# Substitutions in a minibinder for a Pleurocapsales endonuclease

The surface this binder covers has two parts: an exposed strand edge near the target's N-terminus, and a neighboring helical face where aromatic and aliphatic side chains lie among charged ones. The target is an endonuclease from Pleurocapsales, and the binder is a 66-residue miniprotein. Every structure and every statement about binding here comes from computation, not from experiment.

Target sequence: MKINGWTILFHPLFNDQWQKLLHLVKSLRSRLPTDDFVKHPQVKLFKALTVGIEEKIPNDPKSSYFALRKPLDKYSRLKKMGLPNRYRLFFKVFPQQKVIIILWLGFPRKEGDKKDCPKGYRFAYYRVFAKMVKKGQFPLSLKDLIDSDNGQES

Starting binder: MKYYRYIGYAKYLLMTDEEILEYLKENGESIEELIEEVKSHPGGPGYEEFLDFFTEIYEKYVKKNQ

A model of the two together, with the target as the first chain:
């Protein structure tokens, strides 16, 4: 249940992305020879996410490698470490509760999506993520986390 | 807002059926116990996909041999 002492939760936005990826990977596993399966780009993404969530992030969730600058400095992201270029896994650490919440997987949509990003960020998904933060879609306080954790346990 | 508790089932999709069964045996577990563990956490990430996946393995390798 805990990974390196951390409880890991999925935000509904990431859970939707995760479930779609699981469905696809399961389908590919049943249809492809093993050699083609392991080479498939979506299977590589799935493996990188799994390693990121189970190993890289819980090994040192507060590492400066995951740090973001203002206005996103209350959040973190995984980049590289097996993820495709321009993919970012956004997450938030609650150190007092030993909780990590995986929030959203950002990826490029179009070549022109580089415009209108937050200062110091080059990809449109940072703008999308910043808008979701501004709209209050992600937890900011212990109260939000406590209410969700109680619901999850029941 | 409801959050989903991650339980590490993802690794099994990256393994062959035979590797899964051997991994469980080496850890003193069975596919039946794994299915019951999945059922004890309904609504978790990929609940329906993993329940279906492990049930298919059970039916193919355990139920058929009974």
């Amino acid at each position: 249940m805990k990974i390196n002492g951390w409880t890991i939760l999925f935000h509904p936005l990431f859970n939707d992305q995760w479930q779609k990826l699981l469905h696809l990977v399961k389908s590919l596993r049943s249809r492809l020879p093993t050699d083609d399966f392991v080479k498939h780009p979506q299977v590589k993404l799935f493996k990188a996410l799994t390693v990121g969530i189970e190993e890289k992030i819980p090994n040192d969730p507060k590492s400066s490698y995951f740090a973001l600058r203002k206005p996103l400095d209350k959040y973190s992201r995984l980049k590289k470490m097996g993820l495709p270029n321009r993919y970012r896994l956004f997450f938030k650490v609650f150190p007092q509760q030993k909780v990590i919440i995986i929030l959203w997987l950002g990826f490029p949509r179009k070549e022109g999506d580089k415009k209108d990003c937050p200062k110091g960020y080059r990809f449109a998904y940072y703008r999308v993520f910043a808008k979701m933060v501004k709209k209050g879609q992600f937890p900011l306080s212990l109260k939000d986390l406590i209410d969700s954790d109680n619901g999850q346990e029941s | 807002m409801k959050y989903y508790r991650y339980i590490g089932y993802a690794k099994y999709l990256l393994m062959t059926d035979e590797e899964i069964l051997e991994y469980l045996k080496e850890n003193g577990e069975s596919i039946e116990e794994l299915i019951e563990e999945v059922k004890s956490h309904p609504g978790g990430p990929g609940y329906e996909e993993f329940l279906d996946f492990f049930t298919e393995i059970y039916e193919k390798y355990v139920k058929k041999n009974q």

In the starting model, binder Y4 and Y6 form backbone hydrogen bonds with target F10 and I8 along the strand edge, while the binder's first and fourth helices rest against the helical face. Each variant is made from, and compared with, the working design, meaning the best-scoring sequence so far.

1. Q: Binder Y12, in the first helix, only grazes target R29. What does Y12Q do? A: It scores below the working design. Glutamine grazes R29 too, and binder I7 loses its contact with target M1. The local contacts do not explain the drop, though the aromatic ring may help support the binder's own structure.

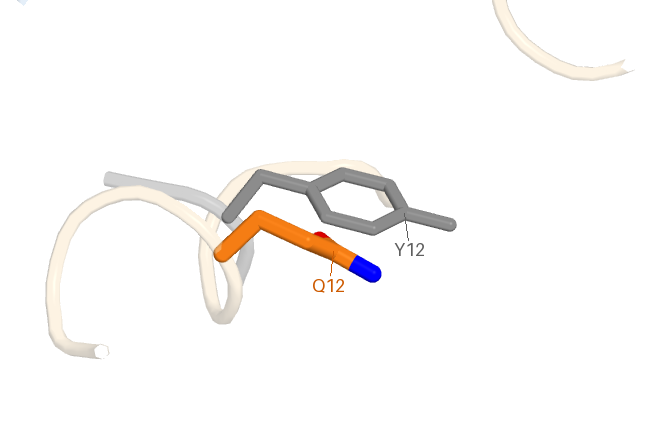
Y12Q, with the old side chain in gray and the new in orange; target residues, blue in these close-ups, are too distant to appear here. Here and below, any dashes link polar atoms that lie close in one sampled model; the discussion ignores those that don't recur across predictions.

2. Q: Binder F53, in the fourth helix, lies against target K26 and R29. How does F53Y fare? A: It is computed to be strongly unfavorable. Tyrosine still touches R29 and adds a hydrogen bond to it, but loses K26. The larger side chain probably cannot sit as phenylalanine does against the hydrocarbon stems of both residues.

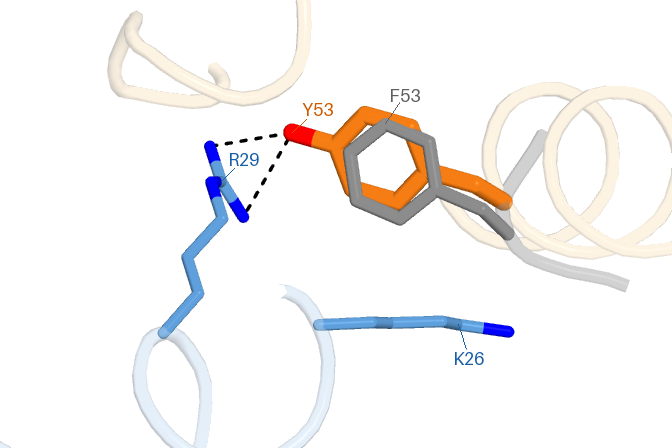
F53Y beside target K26 and R29.

3. Q: Binder M1 begins the first strand, touching target H11 and P12. Does M1R matter? A: The variant scores about level with the working design and is not kept. Arginine retains P12 and gives up H11, suggesting that the H11 contact contributes little here.

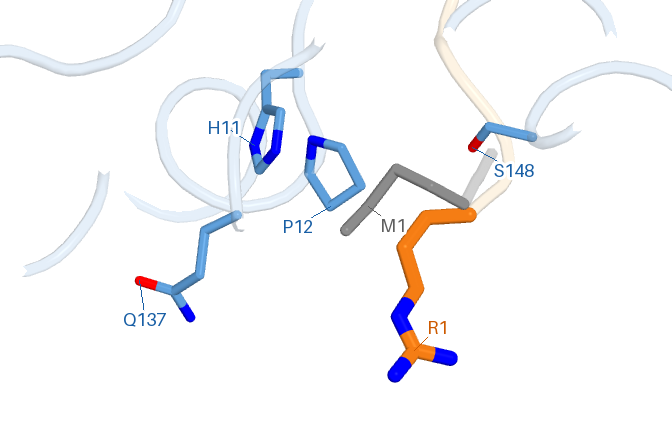
M1R with target H11, P12, Q137 and S148.

4. Q: Binder Y4 pairs its strand backbone with target F10 and rests against P12 and N15. What follows from Y4T? A: The substitution is expected to hurt. Threonine preserves the backbone hydrogen bond but reaches neither P12 nor N15. Although threonine generally suits strands, it apparently cannot replace the surface that the ring covers.

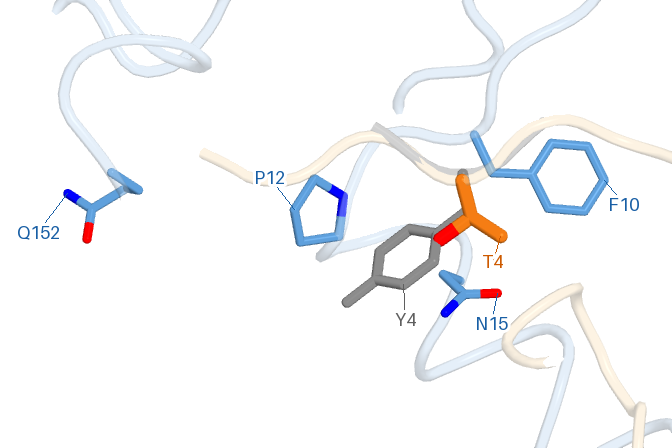
Y4T with target F10, P12, N15 and Q152.

5. Q: Binder L14, in the first helix, meets target F46 and K47. What about swapping in its isomer, L14I? A: The change is computed to be neutral, and leucine stays. Isoleucine meets the same residues, so this spot seems to accept either branching pattern in a hydrophobic side chain.

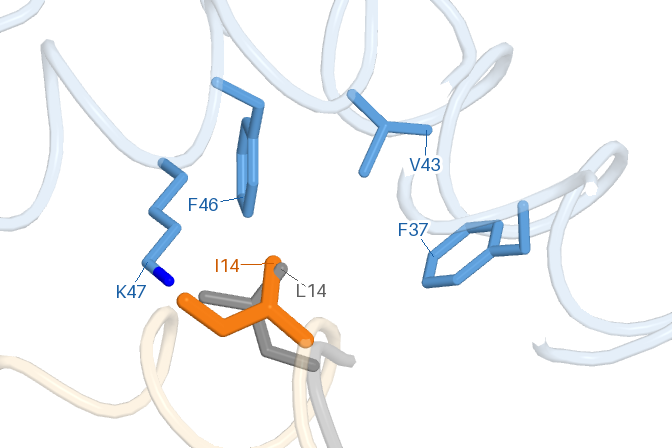
L14I near target F37, V43, F46 and K47.

6. Q: Binder Y6, in the loop after the first strand, contacts target I3, I8, F10, I53 and E54, with hydrogen bonds to E54 and the I8 backbone. How does Y6S compare? A: It scores below the working design. Serine keeps the backbone bond and touches I8 and F10, but loses I3, I53 and E54. Binder Y3 and I7 also slip off target L9 and M1, respectively. The likely cause is that serine is too short to bridge the target's strand and helix.

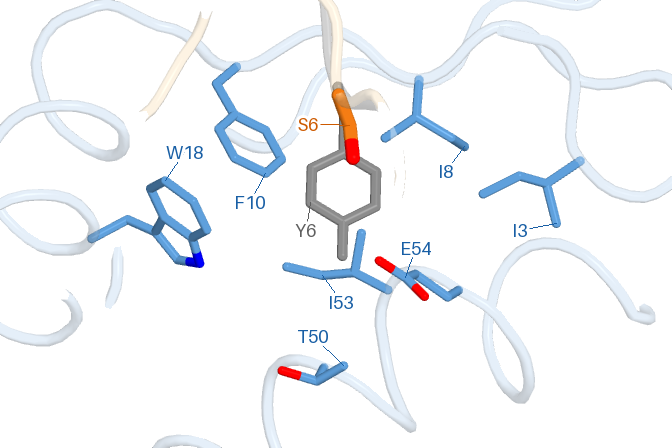
Y6S among target I3, I8, F10, I53 and E54.

7. Q: Binder A10, in the first helix, sits against target W18, F46 and T50. What happens with A10W? A: This is expected to hurt badly. Tryptophan touches W18 and F46 but loses T50, while binder Y4 parts from target P12 and binder I7 from target M1. The space probably fits a methyl group, and an indole ring forces the partners to shift.

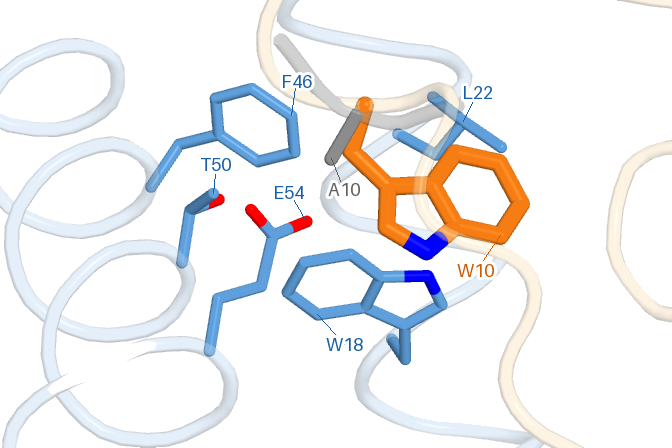
A10W with target W18, L22, F46, T50 and E54.

8. Q: Binder D52, in the fourth helix, forms a salt bridge with target K26. Where does D52W land? A: It is computed to be unfavorable. Tryptophan leans on K26, but the salt bridge is gone. A bulky ring seems a poor replacement for a polar partner to the lysine's charged tip.

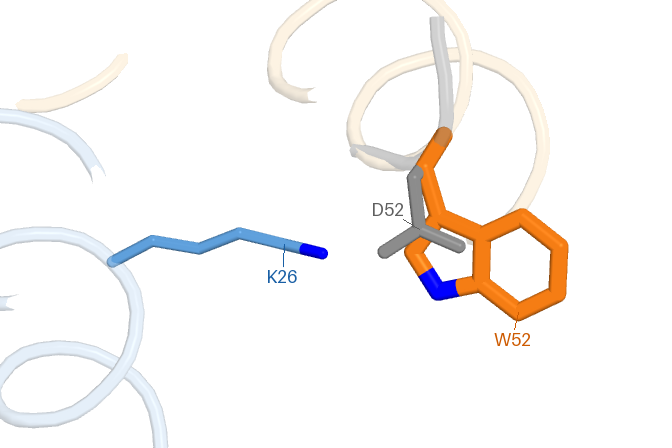
D52W next to target K26.

9. Q: Binder T16, in the loop after the first helix, brushes target R29 and T34. What is the effect of T16S? A: It scores about the same and is set aside. Serine has only a faint contact with R29. The missing methyl group presumably does little at this fringe of the interface.

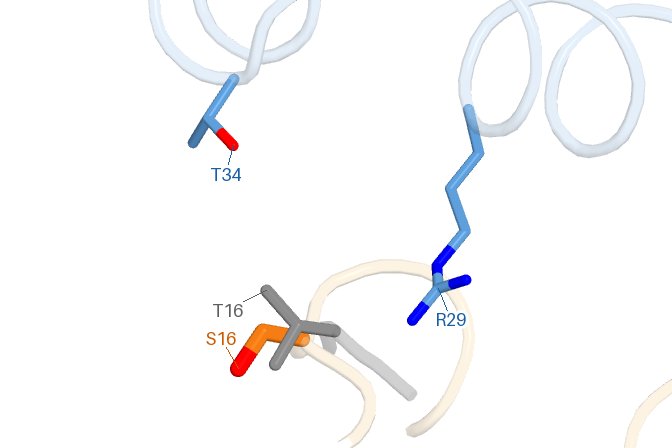
T16S with target R29 and T34.

10. Q: Binder F53 lies across target K26 and R29 from the fourth helix. What does F53W bring? A: The variant scores far below the working design. Tryptophan keeps R29 and loses K26. Distant contacts shift too: binder R5 reaches target M1 and binder K11 forms a salt bridge with target E54, while binder Y3, I7 and A10 lose target L9, M1 and T50, respectively. As with tyrosine, the larger ring probably spoils a close fit.

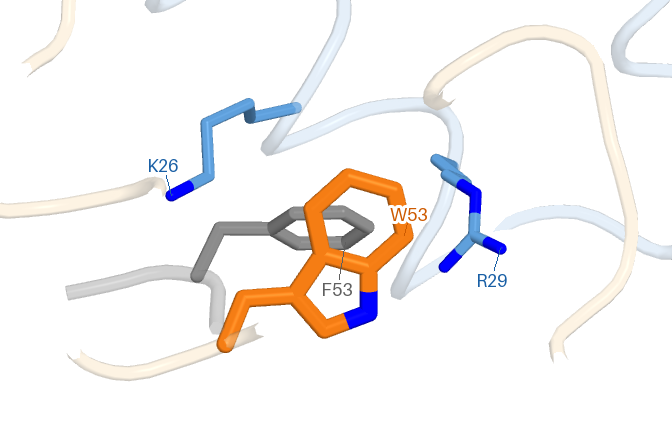
F53W beside target K26 and R29.

11. Q: How does D52S fare, replacing the fourth-helix aspartate that pairs with target K26? A: It is expected neither to help nor to hurt, so aspartate remains. Serine makes a hydrogen bond to K26. Taken with D52W, this suggests that a small polar partner is enough, even without a negative charge.

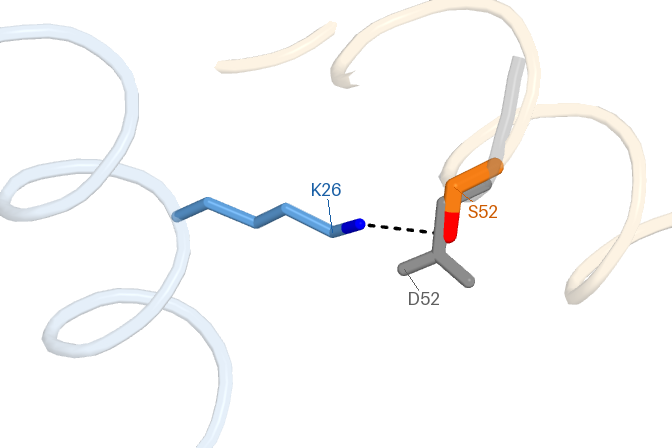
D52S next to target K26.

12. Q: Binder L14 rests on target F46 and K47 from the first helix. What comes of L14E? A: The substitution is computed to be unfavorable. Glutamate touches both residues but makes no salt bridge with K47, and binder I7 loses target M1. Placing a charge against F46 likely carries a cost in shed water that leucine and isoleucine avoid.

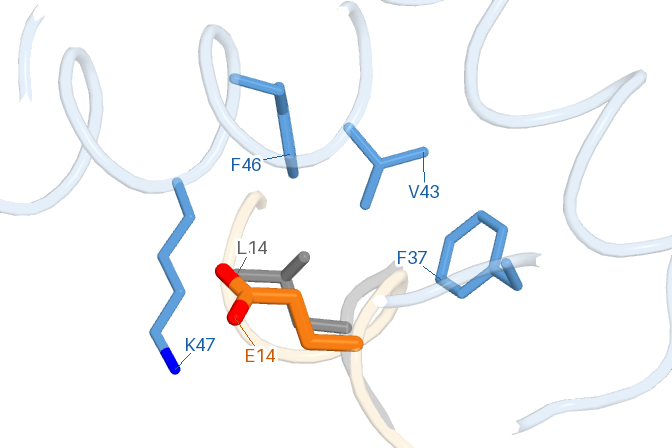
L14E near target F37, V43, F46 and K47.

13. Q: Binder Y12, in the first helix, is just within reach of target R29. What if Y12F removes its hydroxyl? A: The score is essentially unchanged, and tyrosine stays. Phenylalanine still skims R29; elsewhere, binder L14 gains target T50 and binder E49 loses its hydrogen bond to target H23. Alongside Y12Q, this points to the ring as the useful part.

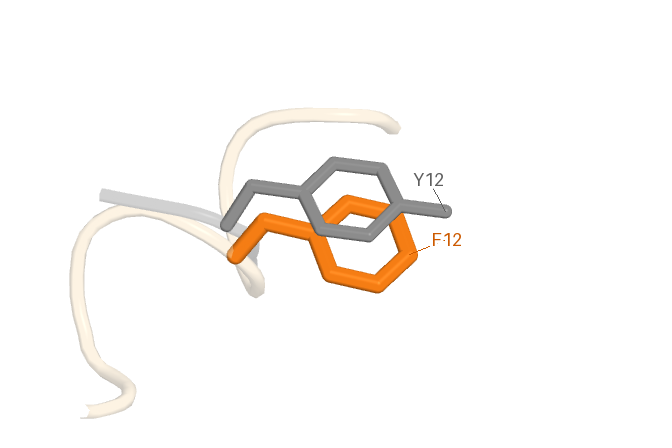
Y12F, with no target residue near enough to draw.

14. Q: Binder Y3, in the first strand, contacts target L9, H11, P12, I101, P139 and S148, and its backbone hydrogen-bonds to Q152. How does Y3T compare? A: It scores above the working design and takes its place. Threonine touches target L9 and L145 and forms backbone hydrogen bonds with I146 and S148. Binder M1 gains backbone bonds to target D144 and I146 and a contact with P139, though binder I7 loses target M1. The smaller, strand-favoring residue plausibly lets the target's C-terminal segment pair with the binder's strand.

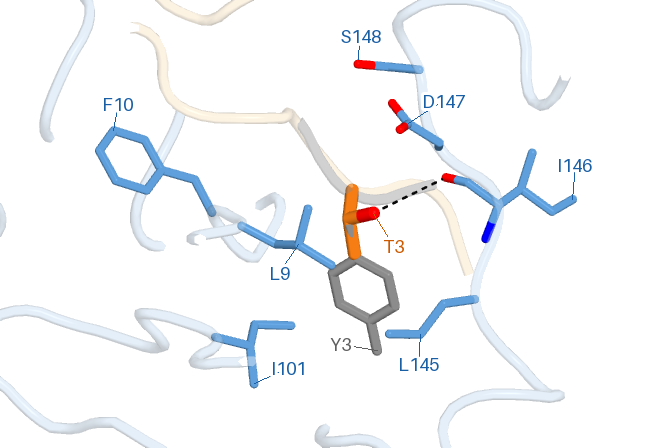
Y3T with target L9, I101, L145, I146 and S148.

15. Q: In the working design, now carrying Y3T, binder loop residue I7 hardly reaches target M1. What does I7R do? A: It is expected to help and is carried forward. Arginine makes only glancing contact with target M1 and S154, which does not explain the gain. Attraction to the target's acidic tail is one possibility.

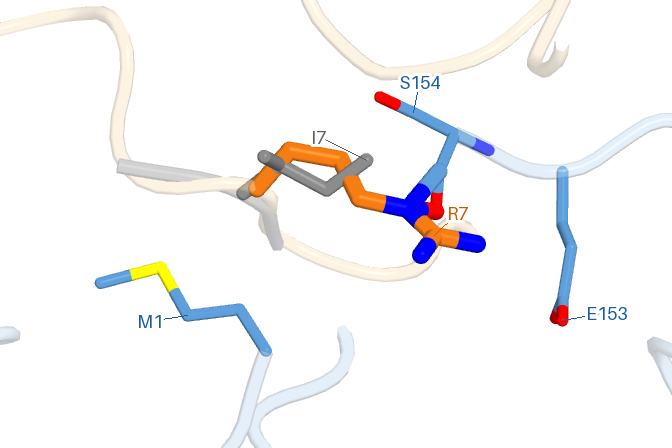
I7R with target M1, E153 and S154.

16. Q: Binder P45, in the loop before the fourth helix, touches target F10. What happens when P45V joins Y3T/I7R? A: It is computed to be favorable and enters the working design. Valine contacts both F10 and W18. Binder E56 gains a salt bridge with target K26, while binder Y4 loses some packing against target F10. Fuller coverage of the aromatic patch may account for the gain, as may freeing the loop from proline's constraint.

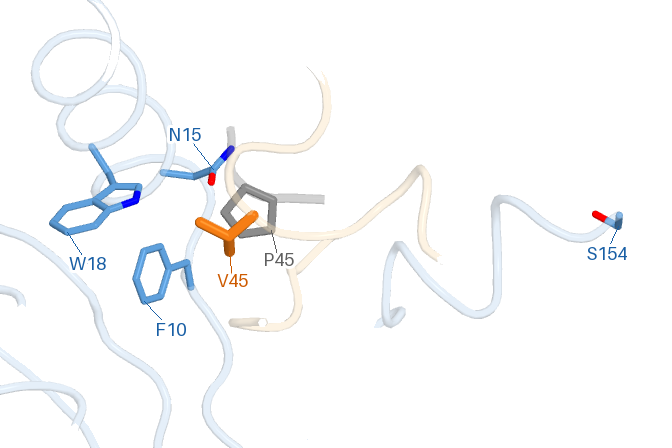
P45V with target F10, N15, W18 and S154.

17. Q: Binder T3, in the first strand, touches target L9 and L145 and hydrogen-bonds with I146 and S148. What is the result of T3L? A: It scores on a par with the working design, so threonine is retained. Leucine contacts target L9 and I101, but the hydrogen bonds from binder positions 1 and 3 to the target's C-terminal segment disappear, and binder R5 loses target T7. Hydrophobic packing may offset the lost pairing, giving two ways to use a residue smaller than tyrosine.

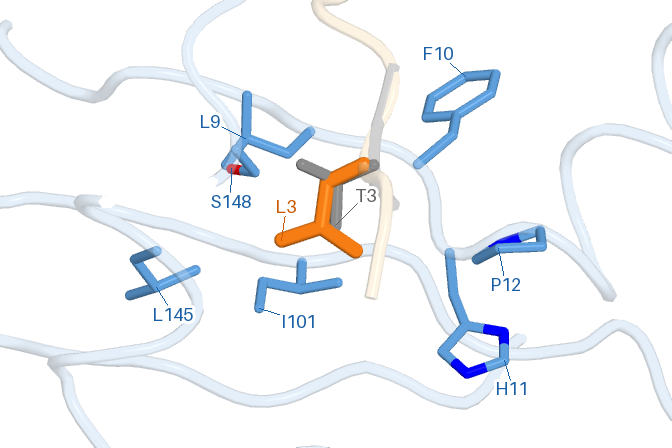
T3L with target L9, I101, L145 and S148.

The best design overall is Y3T/I7R/P45V. It scores far above the starting binder, and its interface is predicted with confidence. In its final model, binder R7 forms a salt bridge with target D149, a contact absent when I7R is first introduced.

Final binder: MKTYRYRGYAKYLLMTDEEILEYLKENGESIEELIEEVKSHPGGVGYEEFLDFFTEIYEKYVKKNQ

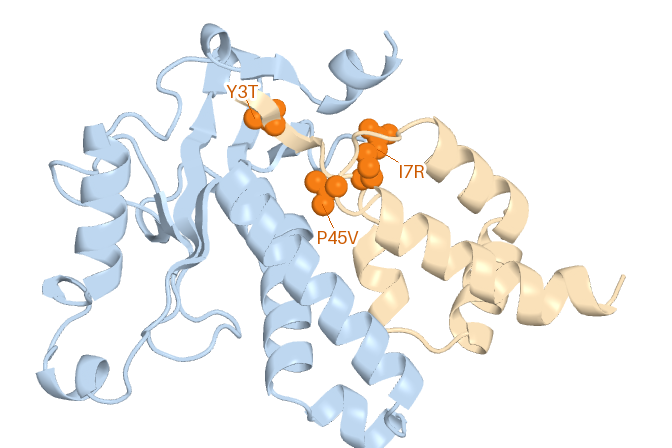
The final complex, with the target in pale blue, the binder in pale orange and the substituted side chains as orange spheres.

What does this target want from a binder? Along the strand edge, the predictions favor backbone pairing with target I8 and F10, backed by large aromatic side chains at binder positions 4 and 6. Binder position 3 does better with something smaller than tyrosine, whether threonine with its backbone pairing or leucine with its packing. Arginine is favored at position 7, near the target's acidic tail, and valine at 45, against target F10 and W18.

On the helical face, the predictions favor a close fit: alanine at binder position 10, an aliphatic residue at 14, a small polar partner for target K26 at 52, and phenylalanine at 53. An aromatic ring at 12 also seems worth keeping despite its slight contact. The substitutions most clearly expected to hurt are tryptophan at 10 and larger aromatic side chains at 53. The predictions also advise against shrinking Y4 or Y6, and against glutamine at 12, glutamate at 14 or tryptophan at 52.